# Editing a nanobody against a Ralstonia CBS domain protein

A site built largely from loops mixes polar backbone with greasy side chains. To cover it, a binder must shed water, compensate for the hydrogen bonds that water supplied, and fit an uneven surface. Here a nanobody faces that problem on a cystathionine-beta-synthase (CBS) domain harboring protein from Ralstonia.

Target: MKVSDILHVKGNTLYTVAPETKLQVAVQTMAEYDIGSLVVMEYGELVGMLTFREIILVLARNNGKVDDGTTIRKVMDDHPLTCTPETEVNEVRRMMLERHARYLPVLDNRTLMGVISFYDVAKAVFEEQNFENKMLKAYIRDWPKEEASED

Starting nanobody: QVQLVESGGGLVQAGDSLRLACAASGITSSGYIMGWFRQAPGKEREYIARINRNEDDIYYADSVKGRYTISRDNAKNTAYLQMNSLKPEDTANYYCAASRFISILGDESAYAYWGQGTQVTVSS

Predicted structure:
């Protein structure tokens, strides 16, 4: 299973913002849309990520407040961990766990193809395992009675 | 190679209508969100309209709402902007743009492909 398979199922709806957007507006937007990440883009290119992590770090630094003048550019992850559409899903899982990354932008060369979350990876793996388990259970259910009696 | 070409601009009088077209090549426009921007002389570029792939998510800026209609013809790989009841303040260079993704705040940051622009001049 590859990252491209997850993107195909997830679709191509993605929420982006400009780096000069005020952080307070971004926080309100994330709450309104119930989303955990925003992709920071400039002229169609990825320049960073803003997730709950960056927001929590800002709040911790500023005693629970977001300064009205703070832009996304000042607080974003400007070198996020990324993957490609051809990356294997198990490799993404390993990368996310080792680097503590919850969201990975997917790049094909310099072109943003989407973002995958740890939830997307987990959902894809569970759905694949559930299908395989159903196939195995169907095969075992048809197992000859003679062999089942021996067990 | 991706190319967007605007057409339909020109000089008109206040109250007139114009229809802009944006012909896309090098992409299948049905895979993209199409947007229209405008820039008056000495002003910042303004995001004025957006239409998604399925035509079920349409945005208009307040400055043009009720007067402009965005549409698309995916068979012709073209987006349109119908502009009615034109005013002198609508005078600008009009750009079409394409993006794979929705920009939440309606800005140009997500738009990777841009046309060269077509001038619309509305005289009093």
């Amino acid at each position: 299973m590859k990252v491209s398979d997850i993107l195909h199922v997830k679709g191509n709806t993605l929420y982006t913002v400009a780096p000069e957007t005020k952080l307070q507006v971004a926080v309100q937007t994330m709450a309104e849309y119930d989303i955990g990440s925003l992709v920071v883009m400039e002229y169609g290119e990825l320049v960073g990520m803003l997730t709950f992590r960056e927001i929590i770090l800002v709040l911790a630094r500023n005693n629970g407040k977001v300064d009205d003048g703070t832009t996304i550019r000042k607080v974003m992850d400007d070198h996020p961990l990324t993957c490609t559409p051809e990356t294997e899903v198990n490799e993404v899982r390993r990368m996310m766990l080792e680097r503590h990354a919850r969201y990975l932008p997917v790049l094909d060369n310099r072109t943003l193809m989407g973002v995958i979350s740890f939830y997307d990876v987990a959902k894809a793996v569970f759905e694949e395992q559930n299908f395989e388990n159903k196939m195995l259970k169907a095969y075992i259910r048809d197992w000859p009675k003679e062999e089942a009696s021996e067990d | 190679q991706v190319q967007l070409v605007e057409s339909g601009g020109g000089l008109v009088q206040a109250g007139d209508s114009l229809r802009l077209a944006c012909a896309a090549s090098g992409i299948t426009s049905s895979g993209y969100i199409m947007g229209w921007f405008r820039q008056a002389p000495g002003k910042e570029r303004e995001y004025i309209a957006r239409i998604n792939r399925n035509e079920d998510d349409i945005y208009y800026a307040d400055s043009v709402k009720g007067r402009y209609t965005i549409s698309r013809d995916n068979a012709k790989n073209t987006a349109y902007l119908q502009m009615n009841s034109l005013k002198p303040e609508d005078t600008a260079n009009y750009y079409c743009a394409a993006s794979r993704f929705i920009s939440i705040l309606g800005d140009e940051s997500a738009y990777a492909y841009w046309g060269q622009g077509t001038q619309v001049t509305v005289s009093s």

All structures and binding outcomes here are predicted, not measured. Numbering runs sequentially along each chain, not by an antibody scheme. Target residues are labelled as such, and all others belong to the nanobody, whose binding loops are CDR1, CDR2 and CDR3.

## S103N+S109I

Q: Is S103N+S109I an upgrade on the starting design?

A: No, it is a large predicted downgrade. Originally, CDR3's S103 grazes target T16, while S109 sits against target A18 and M41 and hydrogen-bonds backbone to backbone with target G44. The mutant cannot be placed reliably. Isoleucine may crowd that snug spot, but the edits' effects are not separated.

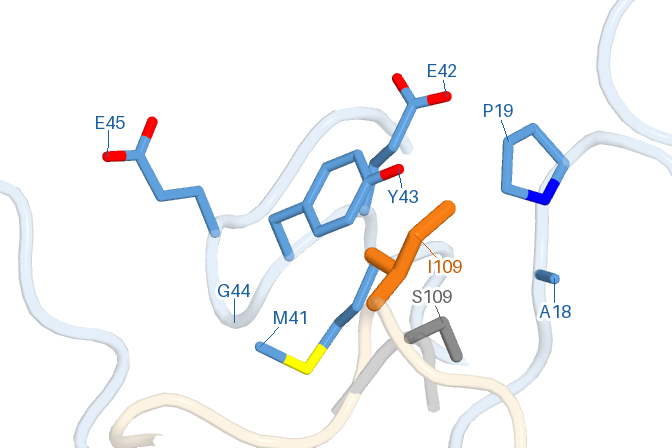
S109I, overlaid on the earlier pose near target A18, M41 and G44, with the old side chain gray, the new one orange and target residues blue. Here and below, any dashes link polar atoms that lie close in one sampled model; the text counts only contacts that most of the models share.

## G31S

Q: Does G31S give better affinity than the starting design has?

A: Yes, predicted affinity is better, and this becomes the best design so far. In CDR1, G31 brushes target N12, whereas serine makes no lasting contact. Elsewhere, S109 gains a hydrogen bond to the backbone of target M41, and I102 loses one to target T16. Any benefit seems indirect.

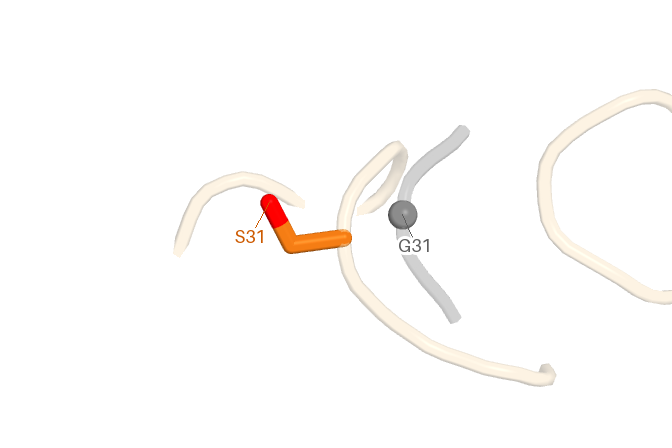
G31S, with no target residue close enough to draw.

## R53K+F101N

Q: Does R53K+F101N give the target a stronger partner than the best design so far?

A: No, a weaker one is predicted. In CDR2, R53 has no stable contact and lysine only skims target N12. In CDR3, F101 covers target N12, L14, L112, M113 and G114, while asparagine retains packing only with target L14 and bonds to the backbone of target L112. Losing the broad aromatic surface is the likelier cost.

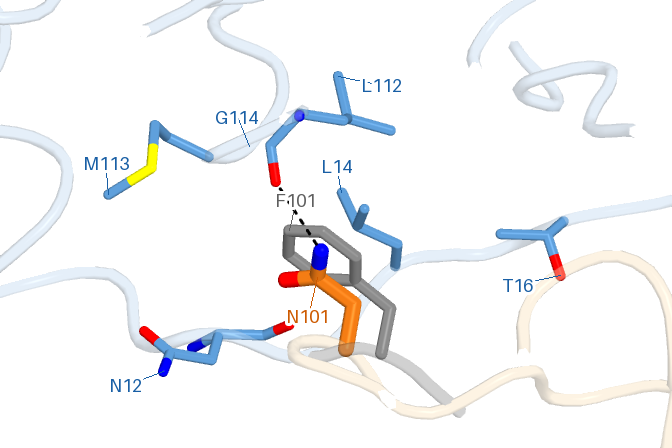
F101N beside target N12, L14, L112, M113 and G114.

## S109W+Y111F

Q: If we make S109W+Y111F, do we lose affinity?

A: Yes, predicted affinity falls sharply. S109 hydrogen-bonds to the backbone of target M41, Y43 and G44, and nearby Y111 lightly touches the last two. The mutant has no dependable binding position. Adding tryptophan's bulk looks more disruptive than removing tyrosine's hydroxyl.

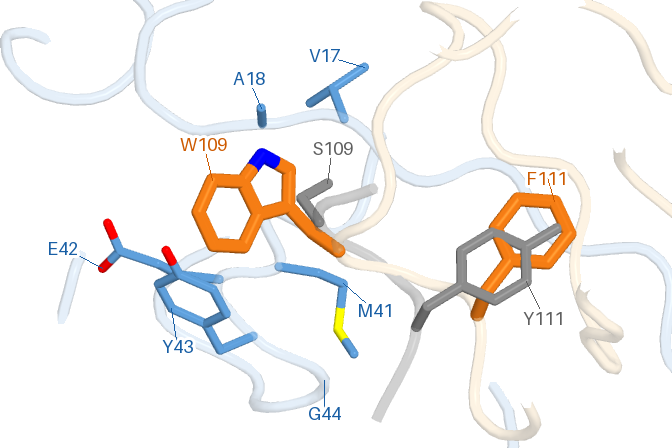
S109W+Y111F near target A18, M41, Y43 and G44.

## L105G+A112S

Q: Would the L105G+A112S mutant lose grip on the target?

A: Yes, its modelled grip loosens greatly. Beforehand, CDR3's L105 rests on target V17 and A112 grazes target Y43 and G44. Afterwards, no convincing complex emerges. Glycine removes a hydrophobic side chain and frees the backbone, which could unsettle the loop, though A112S may contribute.

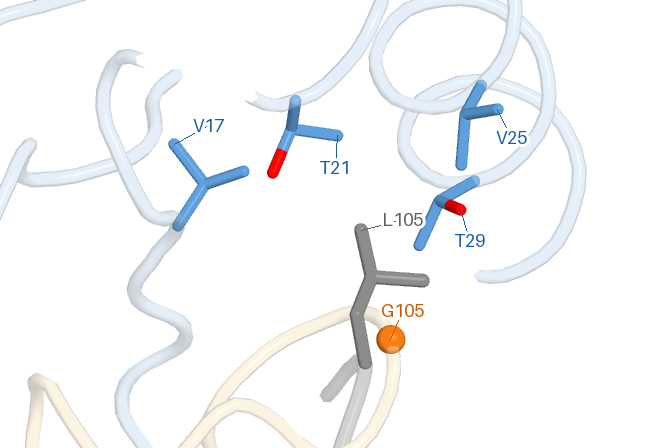
L105G near target V17, T21, V25 and T29.

## S109W

Q: What does S109W alone do to the strength of the complex?

A: It severely weakens the predicted complex. Serine's close fit against target A18, M41, Y43 and G44 gives way to an uncertain placement. The damage therefore does not require Y111F. Together with the isoleucine mutant, this suggests little room at position 109.

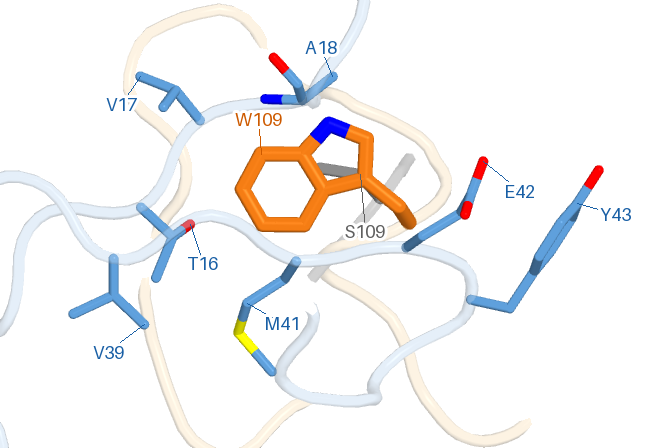
S109W, overlaid on the earlier pose near target A18, M41 and Y43.

## R100K

Q: Is R100K an upgrade?

A: No, it is more of a predicted sidegrade, so arginine stays. R100, in CDR3, lies against target T111 and M113. Lysine keeps the first contact, drops the second and adds a backbone hydrogen bond to target N12. Either long, positively charged side chain appears to serve.

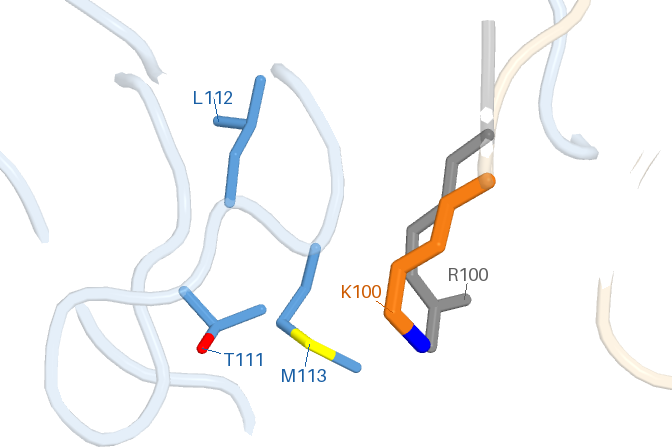
R100K beside target T111, L112 and M113.

## I104P+A110T

Q: Does I104P+A110T give better affinity than the best design so far?

A: Yes, computed affinity improves, and both CDR3 edits are kept. I104 contacts target Y15 and Y33, while proline contacts target T13 and Y15. Threonine at 110 settles against target T16 and M41, which alanine scarcely reaches. S103 also gains a hydrogen bond to the backbone of target T16. Proline may shape the loop while threonine fills space, but this mutant cannot divide the credit.

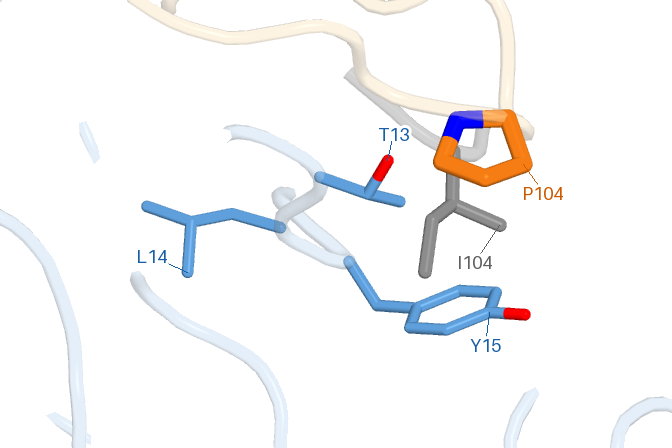
I104P near target T13, L14 and Y15, with the old binder overlaid on the new pose.

## S103I+D107S

Q: Does S103I+D107S offer the target a stronger partner?

A: No, a much weaker one is expected. S103 hydrogen-bonds to target L14 and T16, and D107, also in CDR3, to target T16 and V17. The mutant finds no trustworthy fit. Isoleucine lacks serine's hydroxyl and might leave polar groups buried without partners, although both positions change at once.

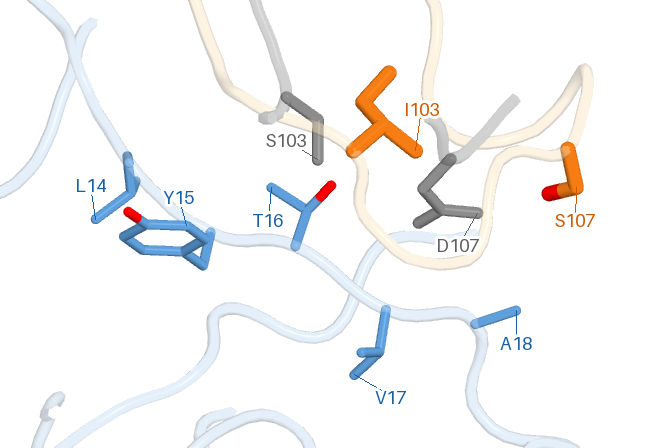
S103I+D107S along target L14 through A18.

## R53N+I102V

Q: If we make R53N+I102V, do we lose affinity?

A: Yes, computed affinity drops steeply. N53 hydrogen-bonds to target N12, which arginine only brushes. The binder shifts, and CDR3 position 102 switches its backbone pairing from target N12 and L14 to target L14 and T16. F101 loses target N12 and G114, and S103 loses its bond to the backbone of target T16. New hydrogen bonds to target Y15 and Y33 apparently cannot repay this displacement.

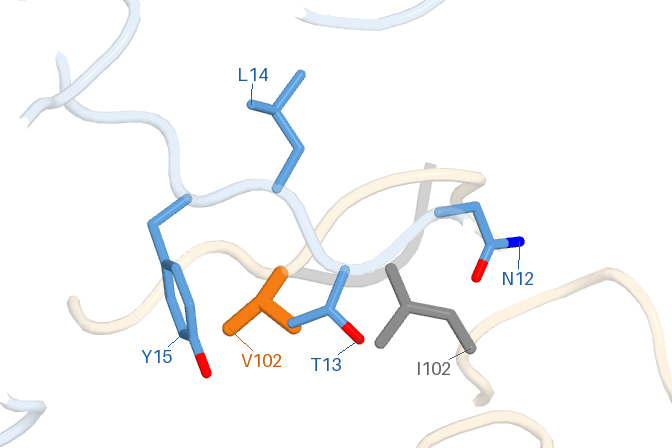
I102V along target N12 through Y15.

## E55G+D107G

Q: Would the E55G+D107G mutant lose grip?

A: No, its predicted grip tightens, and both edits carry forward. Position 55, in CDR2, has no persistent contact either way, and G107 gives up aspartate's bonds to target T16 and V17. The contacts do not explain the gain. Removing negative charge or allowing new backbone angles might help.

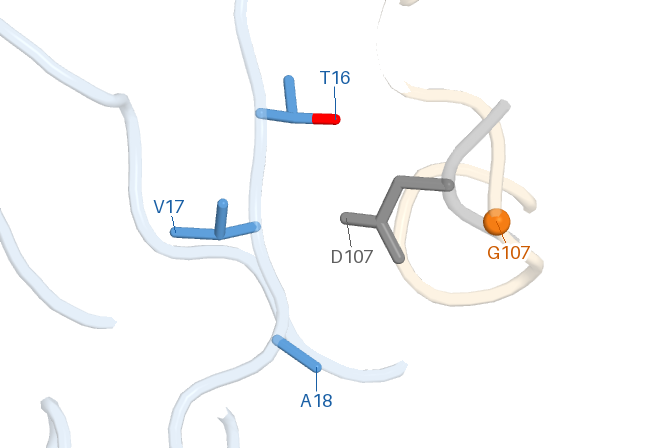
D107G beside target T16, V17 and A18.

## R100Y+Y111T

Q: What does R100Y+Y111T do to the strength of the complex?

A: It is predicted to weaken it greatly. R100 leans on target T111, and the nanobody's Y111 skims target Y43 and G44. The mutant's placement is too uncertain to describe new contacts. A rigid ring at 100 or lost aromatic support at 111 could be responsible.

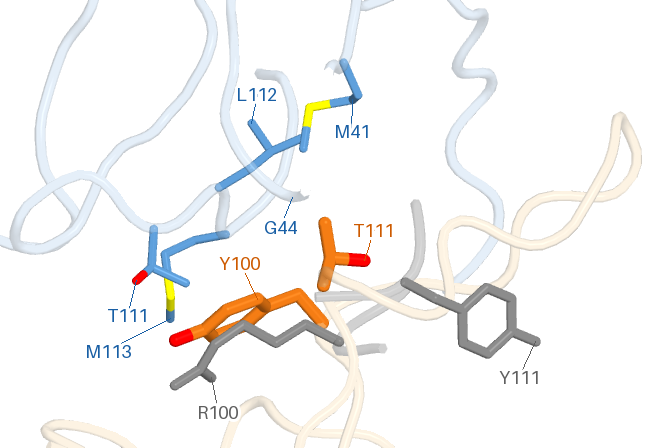
R100Y+Y111T near target M41, G44, T111 and M113.

## N52S+L105V

Q: Is N52S+L105V an upgrade?

A: Yes, a predicted upgrade, and both edits join the best design so far. In CDR2, serine gives up N52's hydrogen bond to target N12. Valine at 105 meets target Y15, T29 and Y33, just as leucine does. A smaller hydrophobic group seems sufficient, but these contacts leave the improvement unexplained.

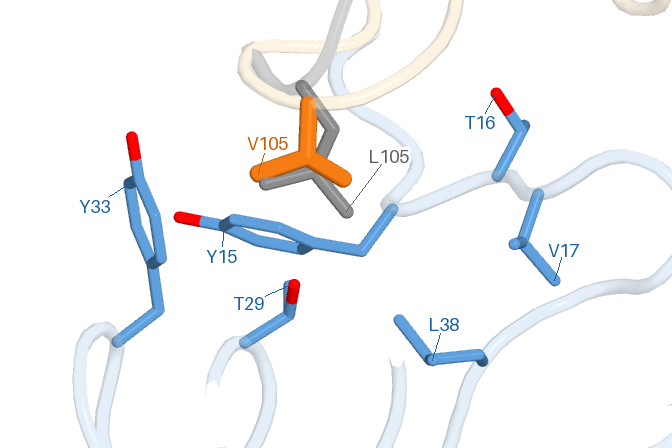
L105V near target Y15, T29 and Y33.

## I33H+G106T

Q: Does I33H+G106T give better affinity than the best design so far?

A: No, modelled affinity is far poorer. CDR1 position 33 grazes target N12 either way. In CDR3, G106 hardly reaches target T16, whereas threonine presses against target T16 and V17. Meanwhile, R100 loses target T111, and S109 and T110 lose hydrogen bonds to target M41 and T16, respectively. Added bulk may distort the loop, though histidine's part is unknown.

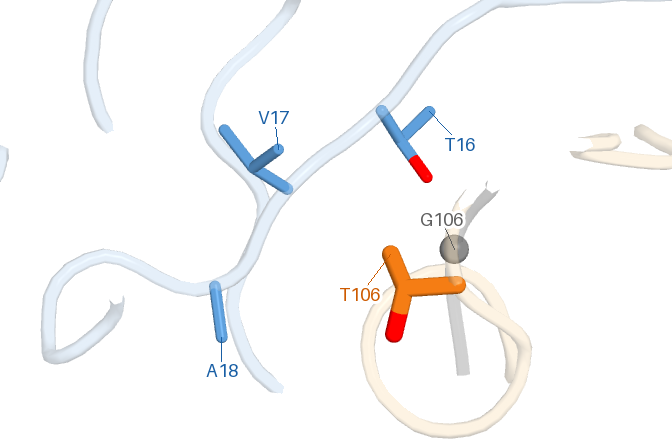
G106T beside target T16, V17 and A18.

## P104I

Q: Does P104I give the target a stronger partner?

A: No, a far weaker one is predicted, so proline stays. Isoleucine keeps the contacts with target T13 and Y15, adding target Y33 and a backbone bond to target L14. However, S103 loses its bonds to the backbone of target L14 and T16, and V105 loses target Y15. This single edit suggests that proline's rigid ring helps position its neighbors.

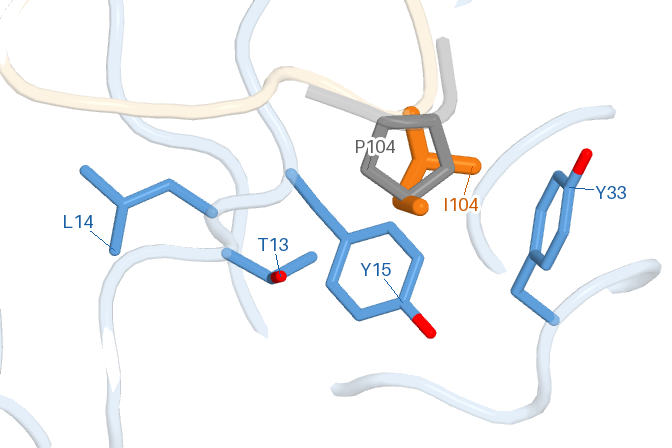
P104I near target T13, L14, Y15 and Y33.

## G31S+N52S+E55G+I104P+L105V+D107G+A110T

The best design overall carries these edits and is predicted to bind far better than the start, with a confidently modelled interface.

Final nanobody: QVQLVESGGGLVQAGDSLRLACAASGITSSSYIMGWFRQAPGKEREYIARISRNGDDIYYADSVKGRYTISRDNAKNTAYLQMNSLKPEDTANYYCAASRFISPVGGESTYAYWGQGTQVTVSS

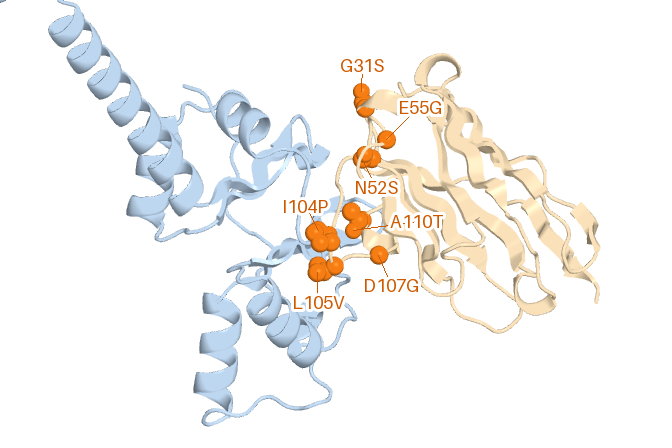
The final complex, with the target pale blue, the binder pale orange and side chains that differ from the start as orange spheres.

## What this target wants

The predictions favor an interface carried by CDR3. I102 pairs its backbone with target N12 and L14, and the small, polar S103 bonds to target L14 and T16. Around them, the preferred side chains are long and positive at 100, aromatic at 101, proline at 104, and compact and hydrophobic at 105. A second anchor uses a small serine at 109 against the backbone of target M41, Y43 and G44, with T110 bonding to target T16.

The predictions argue most directly against bulk at 109 and restoring isoleucine at 104. Paired edits also caution against losing the rings at 101 and 111, replacing S103, stripping 105 to glycine, enlarging G106 or shifting the backbone pairing at 102. Preserving the loop's fit appears to matter more than adding contacts.